Engineer: A tryptophan on a target helix stands out at this site, amid hydrophobic strands and loops. The target is a DUF2586 family protein from Enterobacteriaceae, and the design is a 64-residue minibinder.

Target sequence: MTWPTVNVSQKNRFNGTTNDVERVILFVGYGDTNIGKTQSLNTDSDLDKALGDKDSLLKSIVAAAANNAGQNWFAYVHVLEQPDTEAEGYKPDEDWMSAVKQAQSVASVEGILLAFDTTDKATINRATEMRVTLQASFGRFIWFALAVGGPEKDEAWSDYVTRLAALQDGIASPGVQLVPRLWGIADAH

Starting binder: DYYYYYYYFRNKFYFLVMGAQLKELGKKLSKEEKEELFRAFAEYFKNHRFSDKYIKKMKKLLGL

Modelled complex:
Amino acid sequence: MTWPTVNVSQKNRFNGTTNDVERVILFVGYGDTNIGKTQSLNTDSDLDKALGDKDSLLKSIVAAAANNAGQNWFAYVHVLEQPDTEAEGYKPDEDWMSAVKQAQSVASVEGILLAFDTTDKATINRATEMRVTLQASFGRFIWFALAVGGPEKDEAWSDYVTRLAALQDGIASPGVQLVPRLWGIADAH
Amino acid sequence: DYYYYYYYFRNKFYFLVMGAQLKELGKKLSKEEKEELFRAFAEYFKNHRFSDKYIKKMKKLLGL
């Protein structure tokens, strides 16, 4: 073993050279195609082939990111099997937490996006705990983004933003940021 | 070092996804609807320590 010196690595990255691999995102979400695999994606990837032909929140979020990124986009995606929430022993969030840990062996990322709607503070707290775990166990400082459902029908923007802010109010969640879904990819009516 | 990664990556990553959504809403919303959305989210982002640079970027993406 050798630890590369932090100073040497940091100097090389800051000397005006951009390494797109070091700014890579892992998307984690549910689907029916390539379940349990961490796949690489780039600008040329066929998202229907990678994530399935059916509409899914994961595919919609990945597509939005890829479209906004334009050229030289690279990411990882991990597809989870839709859980049986009525099965004995089911516990919220355990699947993505396990997947995130597993993905560290094959994907070097600086950020993780949970491409399913966060509805309560428990998931935010678990994401914060995962960030701490990844830093302690793998020496990785990883930022988390959590999708949140969009406004209800006829909800004023100010009311929506108030309840979005309330979801994180009163808890410590450094390194975790909410990403609202602002258009009708999945209307929850 | 920690702040460098946090600031640099948070801003780029967040607006990778959020920016696409703002751009699409800018095409569909009336001027009044865009202004209401912008005011609501600008205050939210200020309270979450986004710089004025990124708040102006949100305005531009909406087409305001």

How do they meet?

Analyst: That tryptophan, Trp157, faces the binder's second helix. The first helix crosses the target's strands around Ile25, Trp143 and Val179. Every structure and outcome here is computed, with no laboratory measurement behind it.

Engineer: Taking the starting binder as the baseline, does L29F send binding up, down or leave it flat?

Analyst: Up, by prediction. Leu29, in a binder loop, has no lasting contact with the target, whereas phenylalanine reaches the target's Trp157, Ile185 and His189. The ring probably covers surface that leucine cannot. L29F joins the baseline.

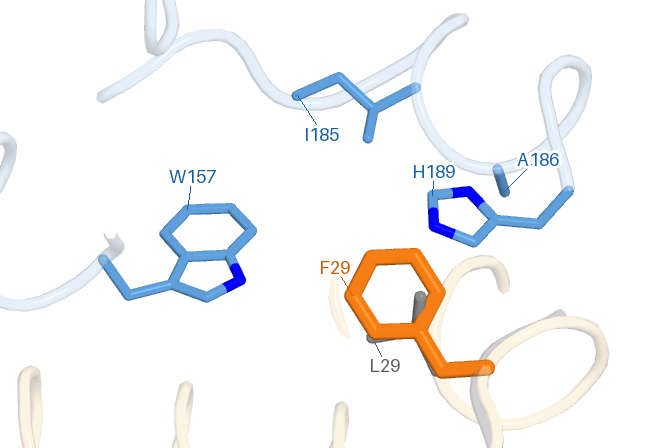
L29F, with the old side chain in gray, the new one in orange, and target residues Trp157, Ile185, Ala186 and His189 in blue. In every panel, a dashed line is a polar contact in that particular model; some don't hold up in repeat predictions, and the text doesn't count them.

Engineer: Does L37R improve, impair or maintain binding?

Analyst: It is predicted to impair it severely. Either side chain on the second helix touches the target's Trp157, but with arginine, binder Phe29 loses that ring and binder Lys28 loses its salt bridge to target Asp187. A charge may unsettle this hydrophobic cluster. Leucine stays.

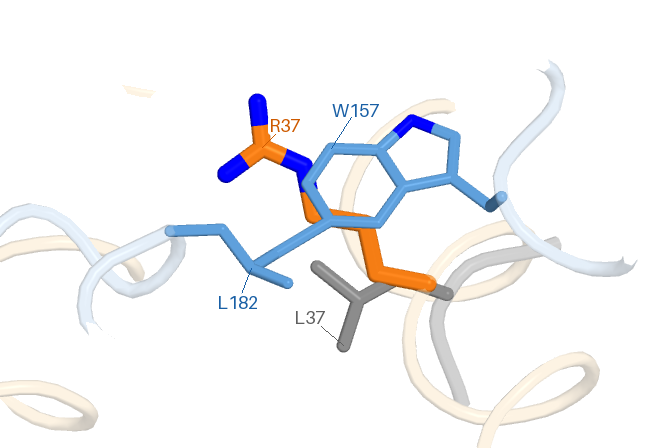
L37R beside target residues Trp157 and Leu182.

Engineer: Would you expect F29W+E36A to help the binder engage?

Analyst: No, the pair is expected to hinder it greatly. The new tryptophan keeps target Trp157 and Ile185 and trades His189 for Ala186. Alanine on the second helix only grazes Trp157, where glutamate rested against it. The larger ring may fit poorly, but this round cannot separate the swaps. Neither is kept.

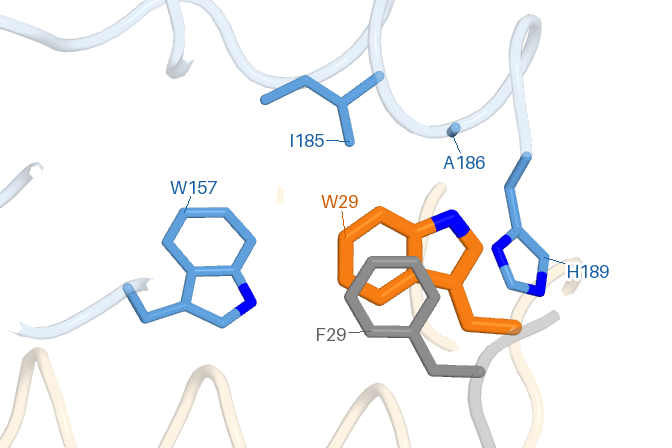
F29W among target residues Trp157, Ile185, Ala186 and His189.

Engineer: Is E24F+F41I harmful or helpful to the complex?

Analyst: Harmful, as modelled. On the first helix, Glu24 hardly reaches the target, and phenylalanine gains contact with target Trp183 and Asp187. On the second, Phe41 nestles among target Trp157, Tyr160, Val161 and Pro180, while isoleucine retains only Val161. That loss plausibly outweighs the gain, though either swap could contribute. The baseline stands.

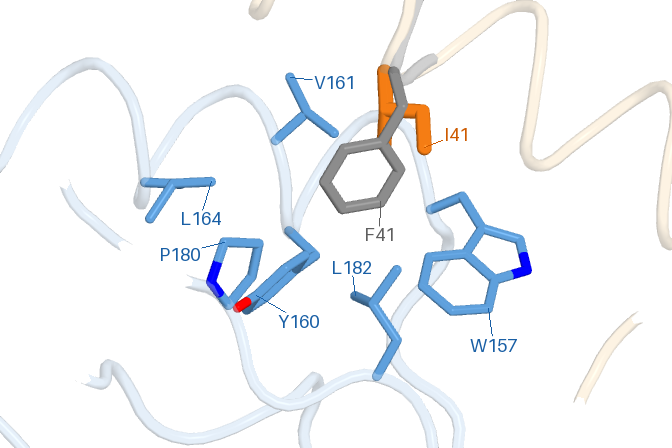
F41I with target residues including Trp157, Tyr160, Val161 and Pro180.

Engineer: Is D1S expected to enhance or reduce affinity?

Analyst: It is expected to do neither. At the binder's amino terminus, neither aspartate nor serine makes a sustained contact with the target. The swap is not carried forward.

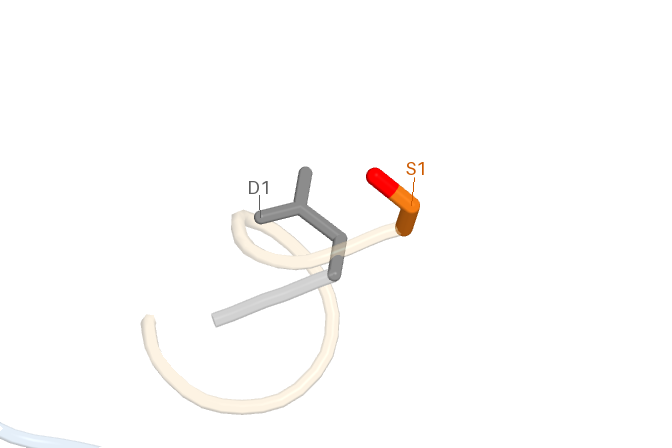
D1S, with no target residue near enough to be drawn.

Engineer: How would you evaluate the effect of Y14W on affinity?

Analyst: Predicted affinity increases. Both rings on the first helix touch the target's Gln177 and hydrogen-bond to its Leu178 backbone, but tryptophan shifts the packing from Leu178 and Val179 toward Pro180. The indole seems to offer a broader face while preserving a hydrogen-bond donor. Y14W enters the baseline.

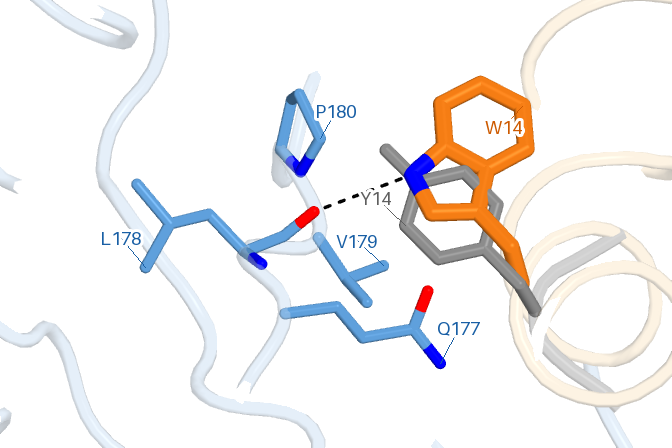
Y14W along target residues Gln177, Leu178, Val179 and Pro180.

Engineer: Up, down or flat for E36K?

Analyst: Flat, in the prediction. Binder Glu36 leans on target Trp157 and hydrogen-bonds to its backbone, while lysine merely brushes it. Since even reversing the charge is tolerated, those contacts appear to add little. The baseline keeps glutamate.

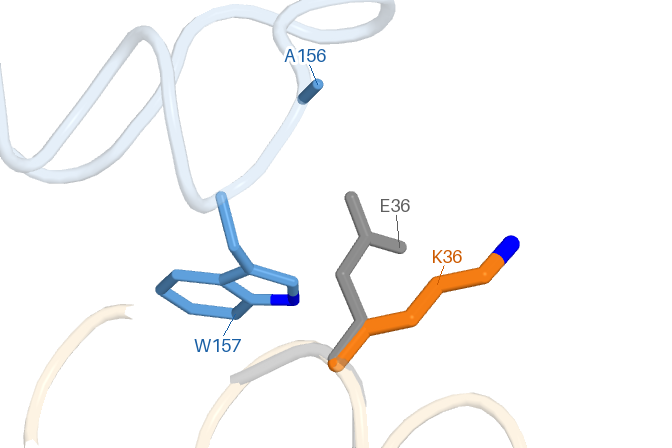
E36K next to target residues Ala156 and Trp157.

Engineer: What is your estimate for F13V+L37K: improved, impaired or maintained?

Analyst: Binding is predicted to be badly impaired. Phe13 on the first helix spans target Ile25, Gly111, Ile112, Leu113, Trp143 and Ala145, and valine reaches only Ile25. Binder Lys37 still meets target Trp157, but binder Phe29 loses its hold there, as it does with arginine. Both a vacated pocket and a misplaced charge could be responsible, and both swaps are dropped.

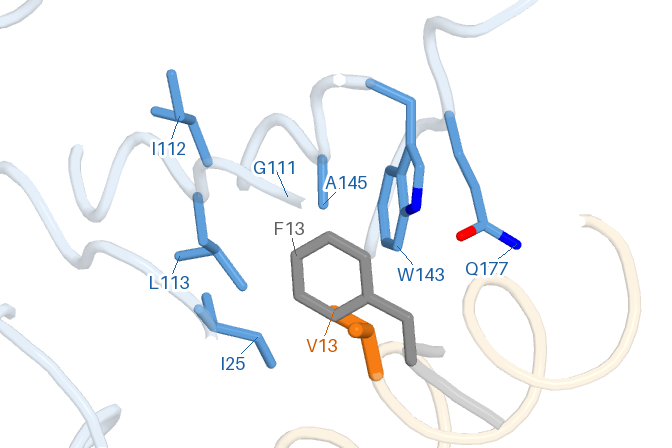
F13V with target residues including Ile25, Leu113, Trp143 and Ala145.

Engineer: Should K28R help engagement?

Analyst: No, it is expected to hinder it. Both side chains, at the end of the first helix, touch target Ala186 and form a salt bridge with Asp187. Small shifts occur elsewhere, but the contacts don't explain the decline. Lysine stays.

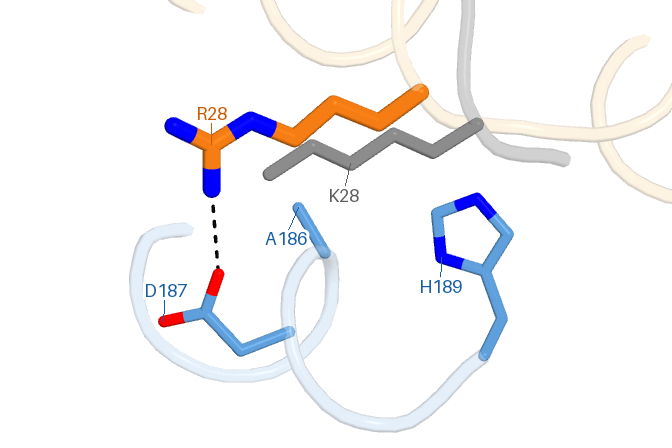
K28R near target residues Ala186, Asp187 and His189.

Engineer: Would F9K be helpful or harmful?

Analyst: The prediction says harmful. Phe9 on the first helix lies against target Glu22, Ile25, Glu110, Gly111 and Trp143. Lysine retains only Glu110, forming a salt bridge with it. The charge pair apparently cannot repay the lost aromatic packing, so phenylalanine remains.

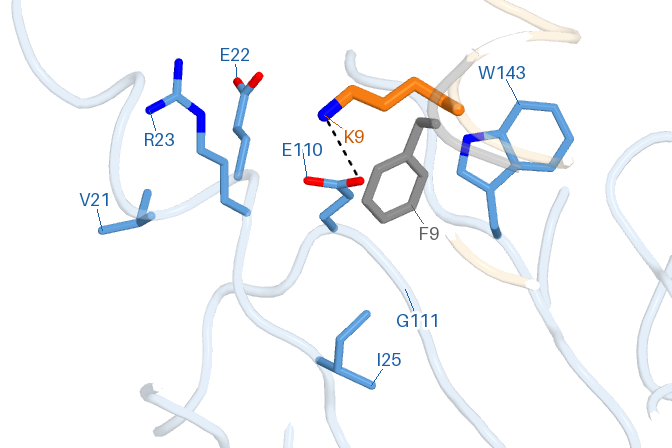
F9K with target residues including Ile25, Glu110, Gly111 and Trp143.

Engineer: Do you expect W14N to be affinity-enhancing or affinity-reducing?

Analyst: It is expected to be strongly reducing. Asparagine hydrogen-bonds to target Gln177, but gives up the Pro180 contact and the bond to the Leu178 backbone. Tyrosine and tryptophan both reach that backbone, which suggests this position needs length and a ring as well as a donor. Tryptophan stays.

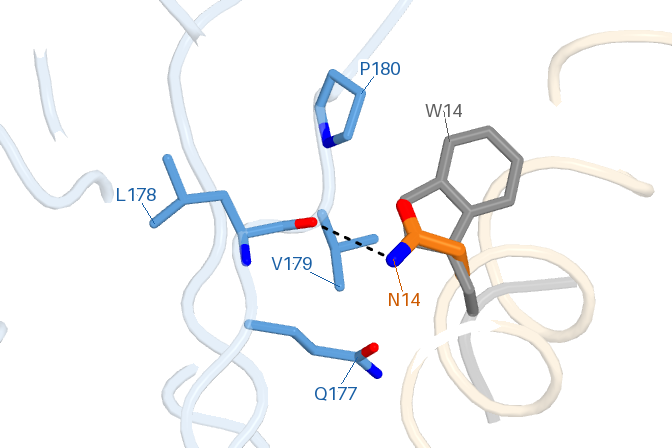
W14N beside target residues Gln177, Leu178, Val179 and Pro180.

Engineer: What effect does E36D have on affinity?

Analyst: None discernible in the prediction. The shorter aspartate loses the hydrogen bond to the backbone of target Trp157 and scarcely meets that residue. As with lysine, the loss seems affordable. The baseline is unchanged.

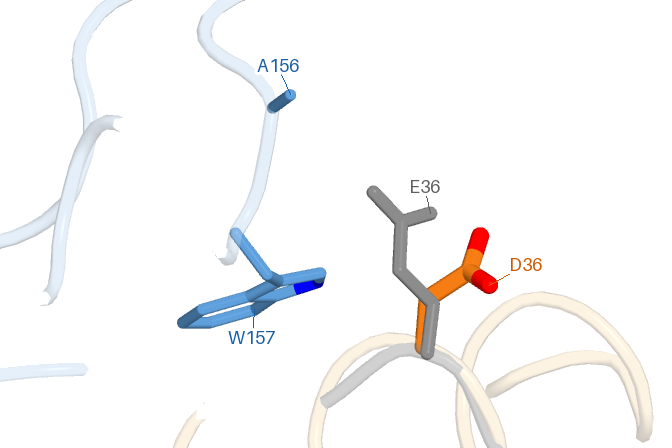
E36D next to target residues Ala156 and Trp157.

Engineer: Does binding go up, go down or stay flat with E36D+F41S?

Analyst: Computed binding goes far down. The binder cannot be placed reliably, so there are no new contacts to interpret. Because E36D alone is neutral, F41S is the likely cause. A small polar serine presumably cannot fill the space between target Trp157, Tyr160, Val161 and Pro180. The pair is discarded.

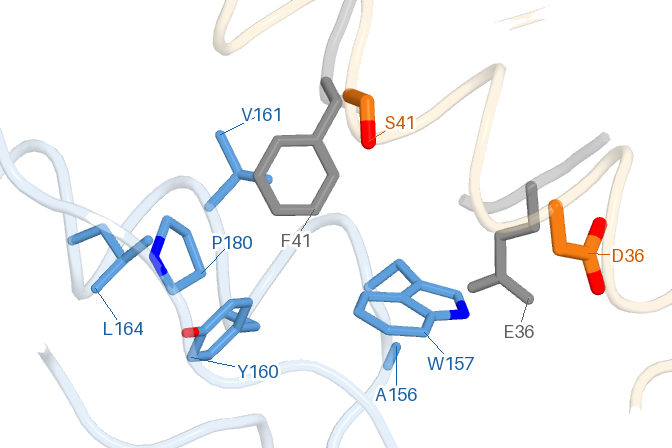
E36D+F41S with target residues including Trp157, Tyr160, Val161 and Pro180.

Engineer: Is Y6F+L37I likely to improve, impair or maintain binding?

Analyst: It is predicted to improve it. On the first helix, phenylalanine keeps tyrosine's contacts with target Phe141 and Trp143, including a hydrogen bond from the binder backbone to Trp143. It loses a bond to the target's Gly175 backbone and picks up Trp3. Binder Ile37 rests against target Trp157 as leucine did. This round cannot divide the credit, and both swaps join the baseline.

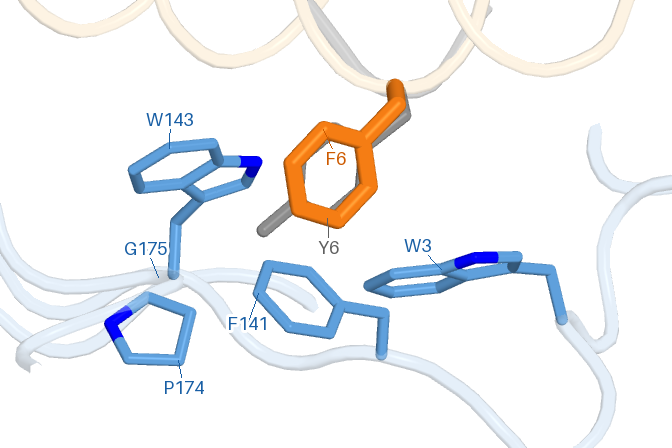
Y6F among target residues Trp3, Phe141, Trp143, Pro174 and Gly175.

Engineer: Would the reversal, F6Y, help the binder engage?

Analyst: No, modelled engagement seems unaffected. Tyrosine loses target Trp3 but holds Phe141 and Trp143. That points to L37I as the source of the previous gain. Its branched shape may fit better, although the contacts don't show why. The baseline keeps phenylalanine.

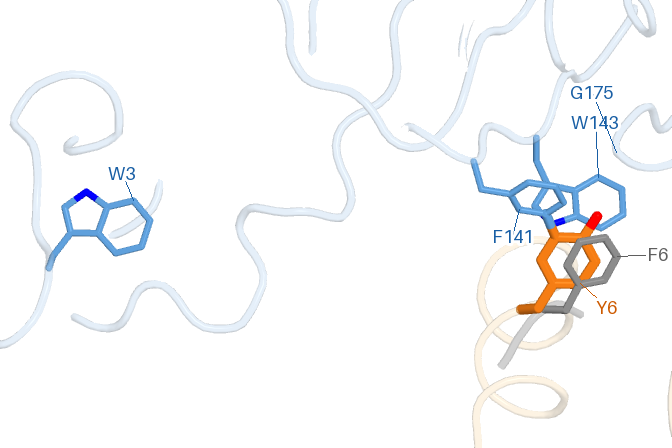
F6Y among target residues Trp3, Phe141, Trp143 and Gly175.

Engineer: Which design comes out best overall?

Analyst: The one carrying Y6F+Y14W+L29F+L37I. It is predicted to bind far better than the starting binder, with a confidently modelled interface.

Final binder: DYYYYFYYFRNKFWFLVMGAQLKELGKKFSKEEKEEIFRAFAEYFKNHRFSDKYIKKMKKLLGL

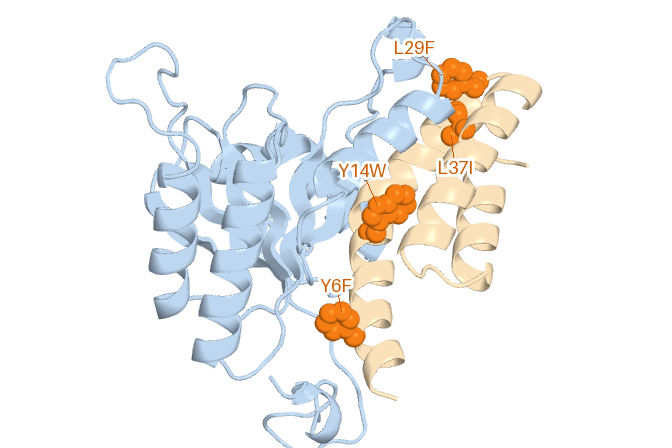
The whole final complex, with the target in pale blue, the binder in pale orange, and side chains that differ from the start as orange spheres.

Engineer: What does this target want from a binder?

Analyst: The predictions favor an aromatic first helix against the target's strands. That means phenylalanine at binder position 9, probably also at 13, and tryptophan at 14 to combine packing with a bond to the target's Leu178 backbone. Binder Leu16 and Gln21 also supply hydrogen bonds, though no swap tests them.

Around target Trp157, the predictions favor a hydrophobic cluster of binder Phe29, Ile37 and Phe41, with lysine preferred to arginine at nearby position 28. Binder position 6 accepts phenylalanine or tyrosine, position 36 accepts either charge, and position 1 tolerates serine. Avoid lysine at 9 and small polar side chains at 14 or 41. Positive charge at 37 is also disfavored, even when the side chain still touches Trp157.